# Reading the interface of a minibinder and a DUF1983 domain-containing protein

The starting design is a 68-residue minibinder that meets its target, a DUF1983 domain-containing protein, with two helices and their connecting loop. Helix 1 lies mainly along the target's strands, while the loop and helix 2 rest against its helical region. The structures and binding effects described here are computed predictions rather than measurements.

Target sequence: MKDKIYIGEVLYEVLPANTVIKIGNSTQTLYEYKNENADDVTALIDTKNFTAGYYTVVINTDGNMRISNITVIDPMAQTNRLSELQKQLDDINVIISARINNDNSQLTINNKTLIHEDLNTLMSLKNSITIQVNELKRKMKNGSTGFFKSTIHCR

Starting binder sequence: SAADAGLSPAERRERRRRMQAEQERLFEQGMRYNQYLNAKHQLENMTAIEKYLLVKSGKAGELLAALQ

Folding the sequences together gives this model.
């Protein structure tokens, strides 16, 4: 089995007779299958619903256990994180504007958790999110991992 | 298996229980390591708002415990 997989791949694993495969970690089981047949079975592992993260693979054949690790990668992780940061920044700006203008008409239910925080806290969070946006944009521009795909016209 | 040669049925059963227990222990060790890596990754990728809310809710201890 590969040590790195991308969400959406279909994996093919040949399992001998009396083989159990488990993939998971302490919070989640991603996949479990037992070949009770006398012959080899090719397991098809659909990863479209996997969660990105680090997991253990255990393959046990007749009491002989092999343990390995896999990394499940979301190919959209940096783009999705940037989008989330930008949305959080927009939301906090709406809350700050509402406080300064005494006008709550633009508030949405998505921001209800923060609307009761004091202005100093909101400004501090805005500054921290702004730093995170700038850092992520810089990493994406410098070609760290995977995020250049969103700008293929620029090639 | 050749490892069971010369053992009584009860001795073979006991050896299989010990092997299974050791394999489960190794599995748990791997699970703990991946729990640590996932907690580290989560902390490194949290937004400032998410960190603030985690601390305010009192749930930061669960994440910090996984980093042990």
């Amino acid at each position: 089995m590969k040590d790195k997989i991308y969400i959406g791949e279909v994996l093919y694993e040949v399992l001998p007779a009396n083989t159990v495969i488990k993939i998971g970690n302490s919070t989640q089981t991603l996949y479990e299958y037992k070949n009770e047949n006398a012959d080899d079975v090719t397991a098809l592992i659909d990863t479209k619903n996997f969660t990105a993260g680090y997991y253990t693979v255990v393959i046990n054949t007749d009491g002989n256990m092999r343990i390995s690790n896999i990394t499940v990668i979301d190919p959209m992780a940096q783009t999705n994180r940037l989008s989330e940061l930008q949305k959080q920044l927009d939301d906090i700006n709406v809350i700050i504007s509402a406080r300064i203008n005494n006008d709550n008409s633009q508030l949405t239910i998505n921001n209800k958790t923060l609307i009761h925080e004091d202005l100093n806290t909101l400004m501090s969070l805005k500054n921290s999110i702004t730093i995170q946006v700038n850092e992520l944009k810089r990493k994406m521009k410098n070609g760290s991992t995977g995020f250049f795909k969103s700008t293929i016209h620029c090639r | 298996s050749a490892a069971d040669a010369g053992l009584s049925p009860a001795e073979r059963r006991e050896r299989r229980r010990r092997m299974q227990a050791e394999q489960e222990r190794l599995f748990e060790q791997g699970m703990r390591y991946n729990q640590y890596l996932n907690a580290k990754h989560q902390l490194e990728n949290m937004t400032a708002i998410e960190k603030y809310l985690l601390v305010k809710s009192g749930k930061a201890g669960e994440l910090l415990a996984a980093l042990q």

On helix 1, binder Phe27 covers target Thr56 and Val58, and binder Asn34, Leu37, Asn38 and His41 gather around target Tyr54. In the loop, binder Thr47 hydrogen bonds to target Gln88. On helix 2, binder Ile49 and Tyr52 meet a largely nonpolar patch around target Leu125, and binder Lys56 forms a salt bridge with target Glu117. Every edit is made to the binder.

## Trial 1

What does Asn38Val do in helix 1?

It is expected to reduce affinity relative to the starting design. Asn38 rests against target Tyr54 and hydrogen bonds to its backbone. Valine's side chain cannot make that bond, a plausible cause, although the variant cannot be placed reliably on the target.

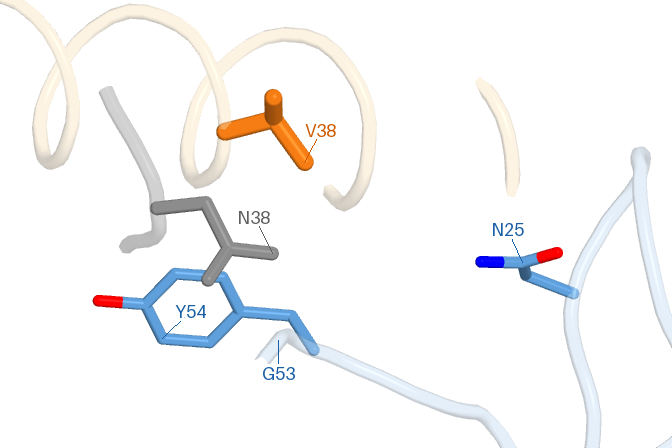
Asn38Val near target Asn25, Gly53 and Tyr54, with the old side chain gray, the new one orange and target residues blue. Dashes in these pictures mark polar contacts in a single prediction; the text goes by what most predictions agree on, which may be fewer bonds.

## Trial 2

How do Leu37Ser in helix 1 and Tyr52Leu in helix 2 fare together?

Predicted affinity is lower, and the binding position is uncertain. Leu37 touches target Tyr54, while Tyr52 hydrogen bonds to target Glu117 and lies against Thr121 and Leu125. Serine offers less nonpolar surface, and leucine lacks both ring and hydroxyl, so either edit could be responsible.

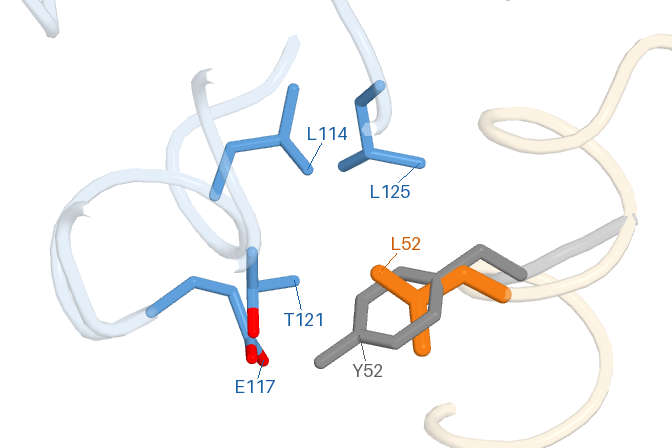
Tyr52Leu among target Leu114, Glu117, Thr121 and Leu125.

## Trial 3

What follows from Asn45Ser at the end of helix 1 with Thr47Lys in the loop?

The pair scores far below the starting design, with no dependable bound arrangement. Asn45 bonds to target Arg81 through its backbone, which serine could also do. Thr47 fits against target Leu85 and Gln88, where a long, charged lysine may be awkward, but the effects are not separated.

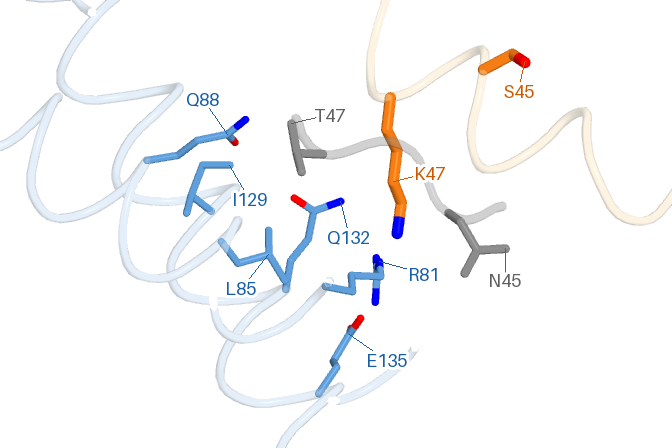
Thr47Lys and Asn45Ser overlaid on the earlier pose, near target Arg81, Leu85, Gln88 and Gln132.

## Trial 4

What happens when Leu37Phe accompanies Tyr52Val?

The combination is expected to reduce affinity, and its contacts are unresolved. Phenylalanine adds bulk beside target Tyr54, while valine is probably too short to span target Glu117, Thr121 and Leu125. As in trial 2, losing the ring at position 52 is a possible cause that the second edit obscures.

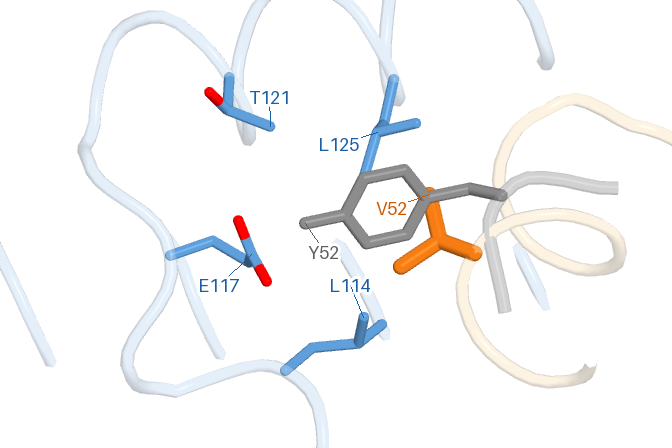
Tyr52Val with target Leu114, Glu117, Thr121 and Leu125.

## Trial 5

How does Met19Trp, earlier in helix 1, compare?

Predicted affinity is about the same, and the edit is not kept. Methionine only grazes target Gly63, whereas tryptophan hydrogen bonds to that residue's backbone. A bond at the edge of an interface may gain little because it replaces one to water.

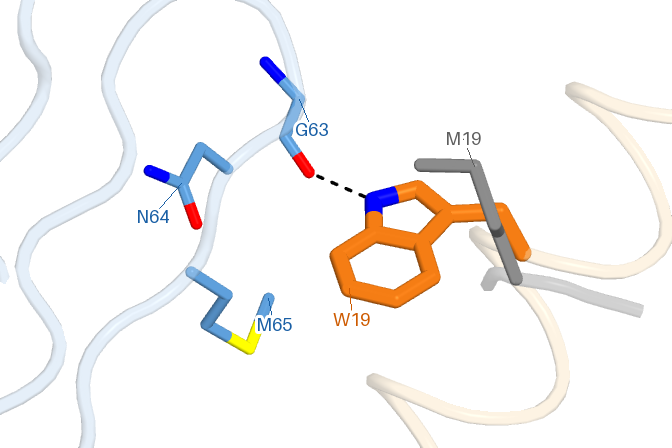
Met19Trp beside target Gly63, Asn64 and Met65.

## Trial 6

What is the effect of Glu44Arg in helix 1 with Ile49Glu in helix 2?

Predicted affinity is far lower, and the variant's placement is unreliable. Glu44 only brushes target Arg81, though arginine could introduce repulsion there. Ile49 nestles among target Gln88, Leu114, Leu125 and Ile129, where burying a charge is likely to be costly. Both edits may contribute.

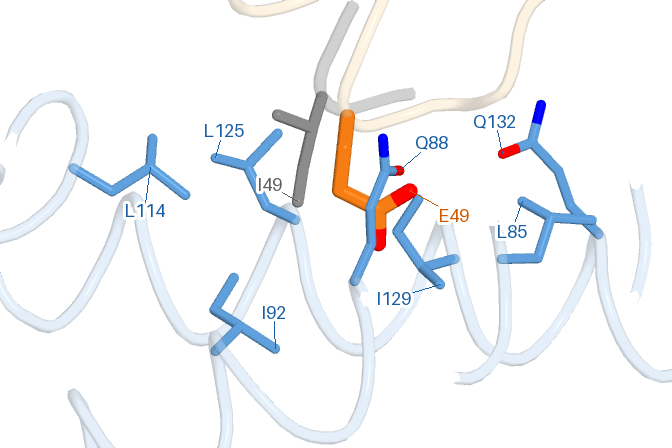
Ile49Glu overlaid on the earlier pose, among target Gln88, Ile92, Leu114, Leu125 and Ile129.

## Trial 7

What does Gln23Tyr do in helix 1?

It scores about level with the starting design and is set aside. Glutamine touches target Met65 and bonds to the backbone of Gly63. Tyrosine instead lies against target Val58, Asn60 and Met65, and binder Asn45 loses its bond to target Arg81. The added packing may simply offset the lost hydrogen bonds.

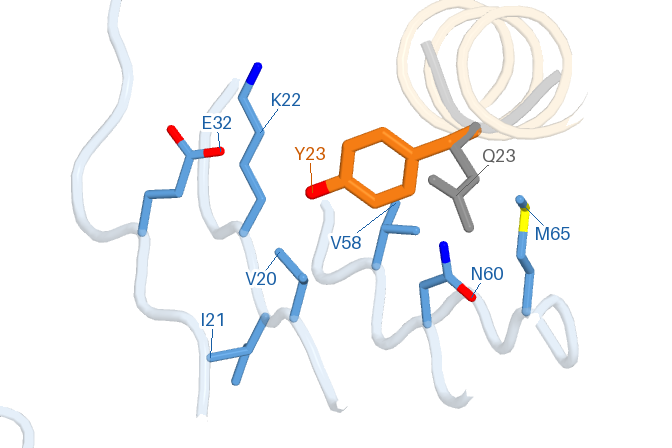
Gln23Tyr near target Val58, Asn60 and Met65, with the old binder overlaid on the new pose.

## Trial 8

How does helix 2 respond to Ile49Thr?

The edit is expected to reduce affinity. Threonine is branched like isoleucine but smaller and more polar, so it probably suits target Leu114, Leu125 and Ile129 less well. This inference rests on the old contacts, since the new ones cannot be modelled with confidence.

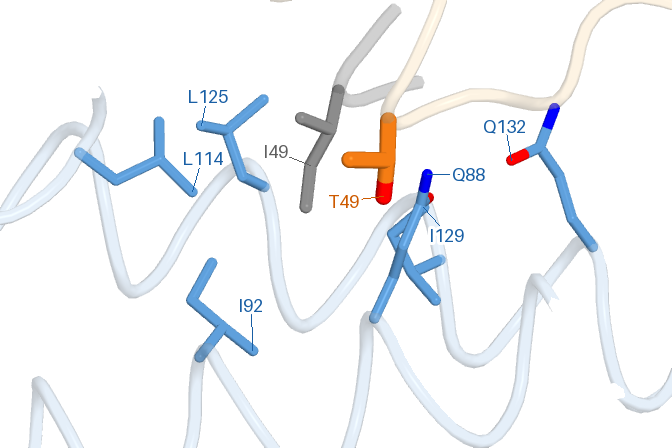
Ile49Thr overlaid on the earlier pose, with target Gln88, Leu114, Leu125 and Ile129.

## Trial 9

What comes of Leu26Lys in helix 1?

Predicted affinity is essentially unchanged, and leucine stays. Both side chains only skim target Ile67, so lysine's charge can presumably remain in water.

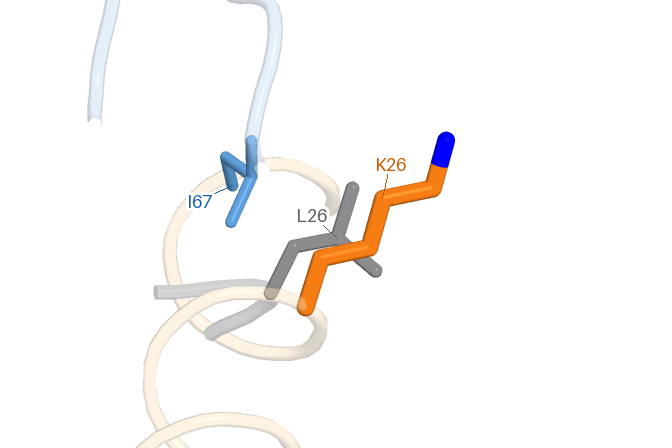
Leu26Lys beside target Ile67.

## Trial 10

Where does Glu24Asp, also in helix 1, rank?

It scores about the same as the starting design and is not retained. Neither residue keeps a lasting contact with the target, and the edit shortens the side chain without changing its charge.

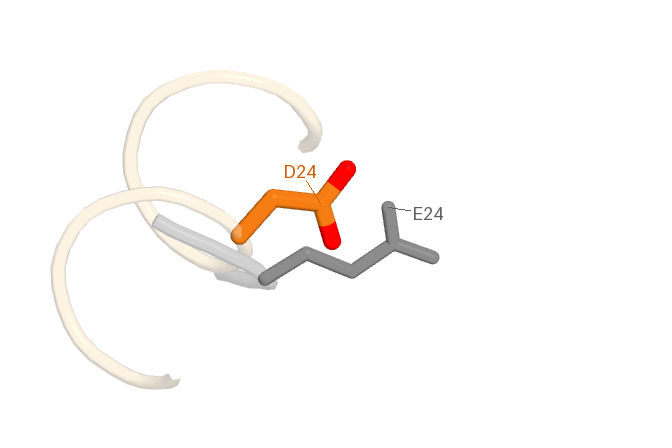
Glu24Asp, with no target residue close enough to be drawn.

## Trial 11

How do Asn38Phe and His41Leu work together in helix 1?

Predicted affinity is lower, with no trustworthy model of the complex. Both original residues touch target Tyr54, and Asn38 also bonds to its backbone. The nonpolar replacements may sacrifice that bond and the local fit, although neither can be blamed alone.

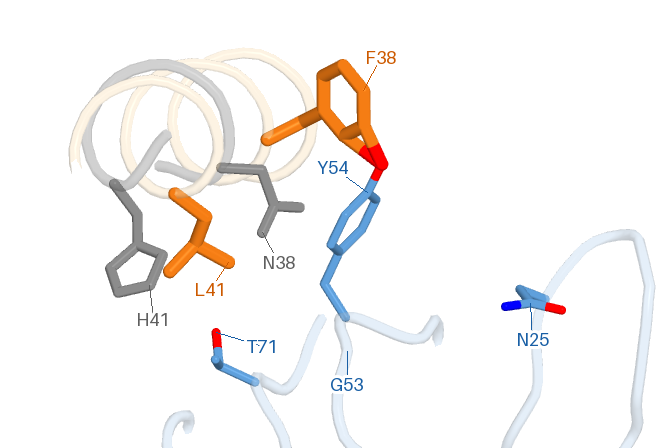
Asn38Phe and His41Leu near target Asn25, Gly53, Tyr54 and Thr71.

## Trial 12

What does Asn34Trp do in helix 1?

It scores below the starting design. Asn34 sits against target Tyr54 and Tyr55 and hydrogen bonds to Thr56, Asn69 and the Tyr55 backbone. A bulky indole probably cannot reproduce the small amide's network, though how this variant would sit remains unclear.

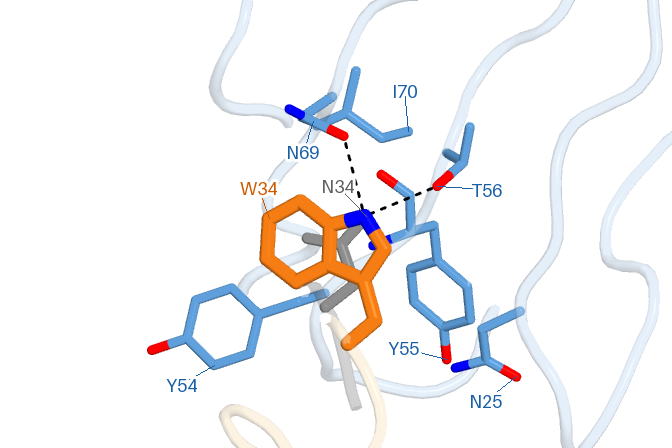
Asn34Trp among target Tyr54, Tyr55, Thr56 and Asn69.

## Trial 13

How does the loop respond to Thr47Leu?

The edit is expected to reduce affinity greatly, and the bound geometry is uncertain. Threonine touches target Leu85 and hydrogen bonds to Gln88. Leucine might seem a match for that nonpolar neighbour, but the result suggests that this position needs a compact hydrogen-bonding group.

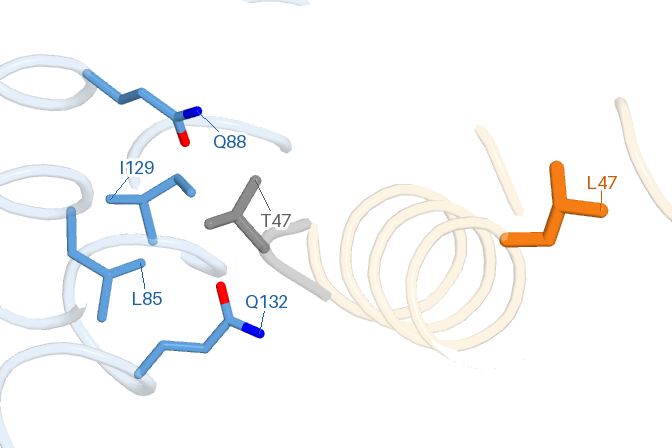
Thr47Leu overlaid on the earlier pose, with target Leu85, Gln88, Ile129 and Gln132.

## Trial 14

What is the effect of Tyr52Phe in helix 2?

Predicted affinity holds about steady, and tyrosine stays. Phenylalanine gives up the hydrogen bond to target Glu117 but still lies against Glu117, Thr121 and Leu125, and adds Leu114. Read alongside trials 2 and 4, this suggests that the ring matters more than its hydroxyl.

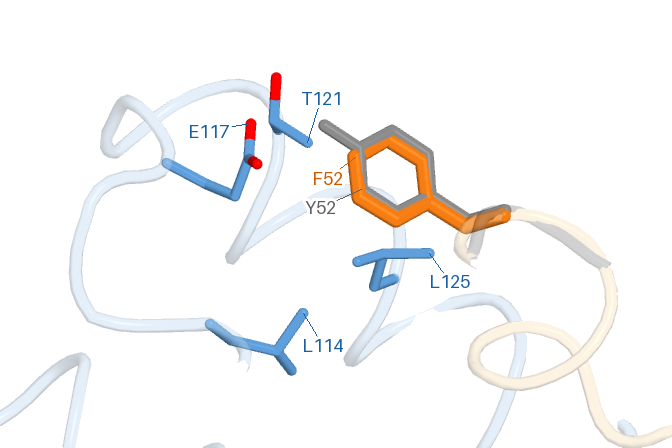
Tyr52Phe with target Leu114, Glu117, Thr121 and Leu125.

## Trial 15

How does the loop respond to Thr47Ser?

The edit is expected to enhance affinity, and this variant replaces the start as the best design so far. Serine keeps the hydrogen bond to target Gln88 while shedding threonine's packing against Leu85 and Gln88.

Binder Glu50 now touches and bonds to target Gln88. Binder Ile49 exchanges target Leu114 and Leu125 for Ile92, and binder Ala48 leaves target Ile129. Removing a methyl group may let the start of helix 2 settle more favorably.

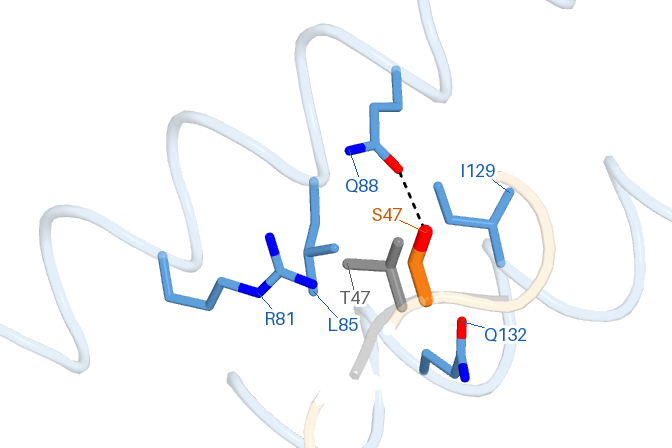
Thr47Ser near target Arg81, Leu85, Gln88, Ile129 and Gln132.

## Trial 16

With Ser47 in place, what do Met19Val and Gln23Phe do in helix 1?

Predicted affinity is far higher, and both edits join Ser47 in the best design so far. Met19 has no stable contact beforehand, whereas valine touches target Gly63. Gln23 touches only target Met65, whereas phenylalanine also reaches Val20, Lys22, Val58 and Asn60.

Binder Ser1 and Arg15 gain hydrogen bonds to target Asp62, and binder Phe27 trades target Thr56 for Ile23. Binder Met31 loses contact with target Asn25, and binder Asn34 loses its bond to the target Tyr55 backbone. Covering nonpolar strand surface with a ring is a plausible explanation, but tyrosine at position 23 is neutral in the starting design, so the credit belongs to the pair.

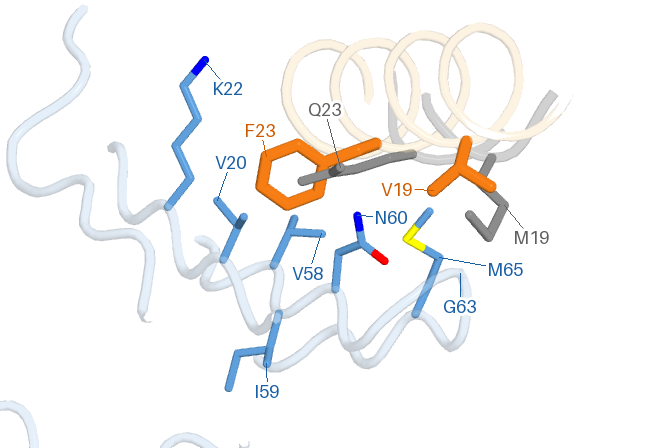
Gln23Phe and Met19Val with target Val20, Lys22, Val58, Asn60, Gly63 and Met65.

## Trial 17

What comes of Glu22Ile in helix 1?

It scores about level with the best design so far and is not kept. Either side chain rests on target Met65, suggesting that this contact does not depend on charge. Elsewhere, binder Glu24 approaches the similarly charged target Glu32 and binder Leu53 leaves target Asn111, with no evident net cost.

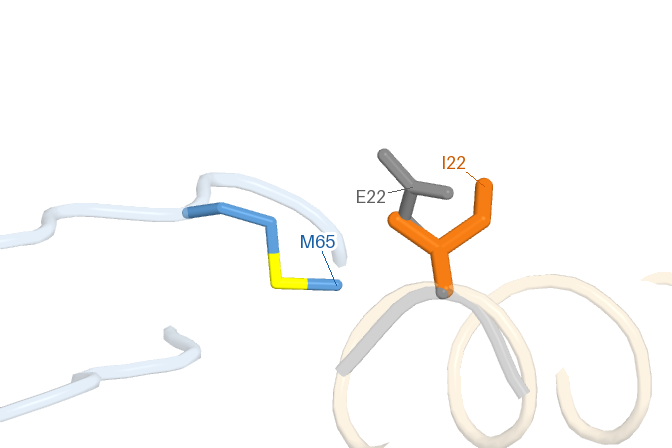
Glu22Ile beside target Met65.

## Trial 18

How does Met31Tyr fare in helix 1?

It scores far below the best design so far. Methionine lies along target loop residues Ser26, Thr27 and Gln28, while tyrosine keeps only Ser26. Binder Leu26 loses target Ile67, binder Phe27 loses target Thr29, and binder Asn34 shifts a hydrogen bond from the backbone of target Asn25 to that of Tyr55.

Binder Asn38 regains its packing and bond with target Tyr54, evidently without making up the loss. A rigid ring probably follows this loop less well than flexible methionine.

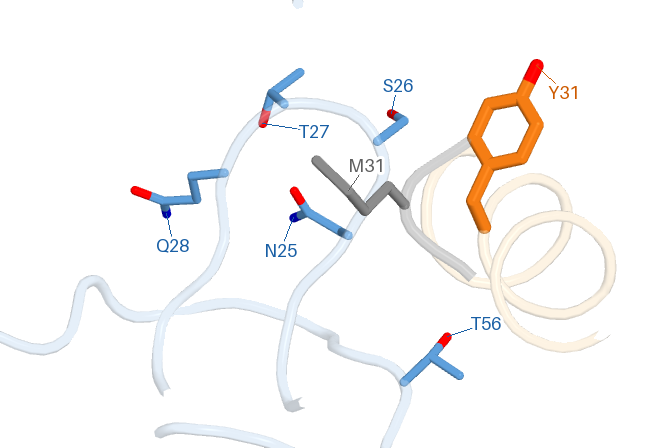
Met31Tyr near target Asn25, Ser26, Thr27, Gln28 and Thr56.

## Trial 19

What does Ser47Asn do in the loop?

Predicted affinity is about the same, so serine stays. Asparagine preserves the bond to target Gln88 and also touches and bonds to Gln132. In a possibly offsetting exchange, binder Ala48 loses its backbone bond to target Gln132, binder Ile49 leaves target Gln88, and binder Tyr52 leaves target Thr121.

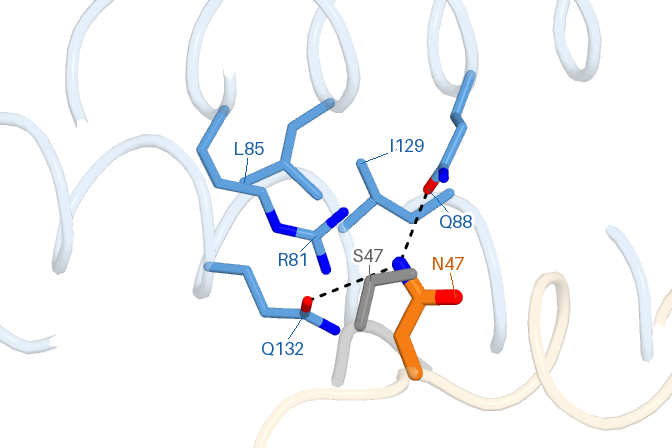
Ser47Asn near target Arg81, Leu85, Gln88, Ile129 and Gln132.

## What this target wants from a binder

The best design overall carries Met19Val, Gln23Phe and Thr47Ser. Its predicted affinity is far higher than the start's, and its interface is modelled with confidence.

Final binder sequence: SAADAGLSPAERRERRRRVQAEFERLFEQGMRYNQYLNAKHQLENMSAIEKYLLVKSGKAGELLAALQ

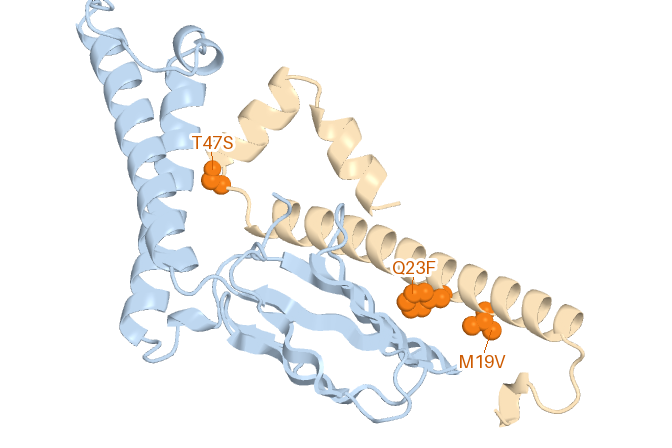
The final complex, with the target pale blue, the binder pale orange and side chains that differ from the start as orange spheres.

Along the target's strands and nearby loops, the predictions favor binder Val19 and Phe23 together, with Phe27 extending the nonpolar face and flexible Met31 following target Ser26 to Gln28. They favor small amides at binder positions 34 and 38, which in the final design bond to target residues including Thr56 and Ser26, respectively. Binder Leu37 and His41 flank target Tyr54.

Against the target's helices, they favor a compact polar residue at binder position 47, serine or asparagine, that bonds to target Gln88. Position 49 appears to need a nonpolar side chain such as isoleucine, and position 52 accepts either tyrosine or phenylalanine. The single edits at binder positions 22, 24 and 26 make little difference.

The predictions argue against tyrosine at binder position 31, tryptophan at 34, valine at 38, leucine at 47 and threonine at 49. Lysine at 47, glutamate at 49 and loss of the ring at 52 also look unfavorable, although that evidence comes only from paired edits.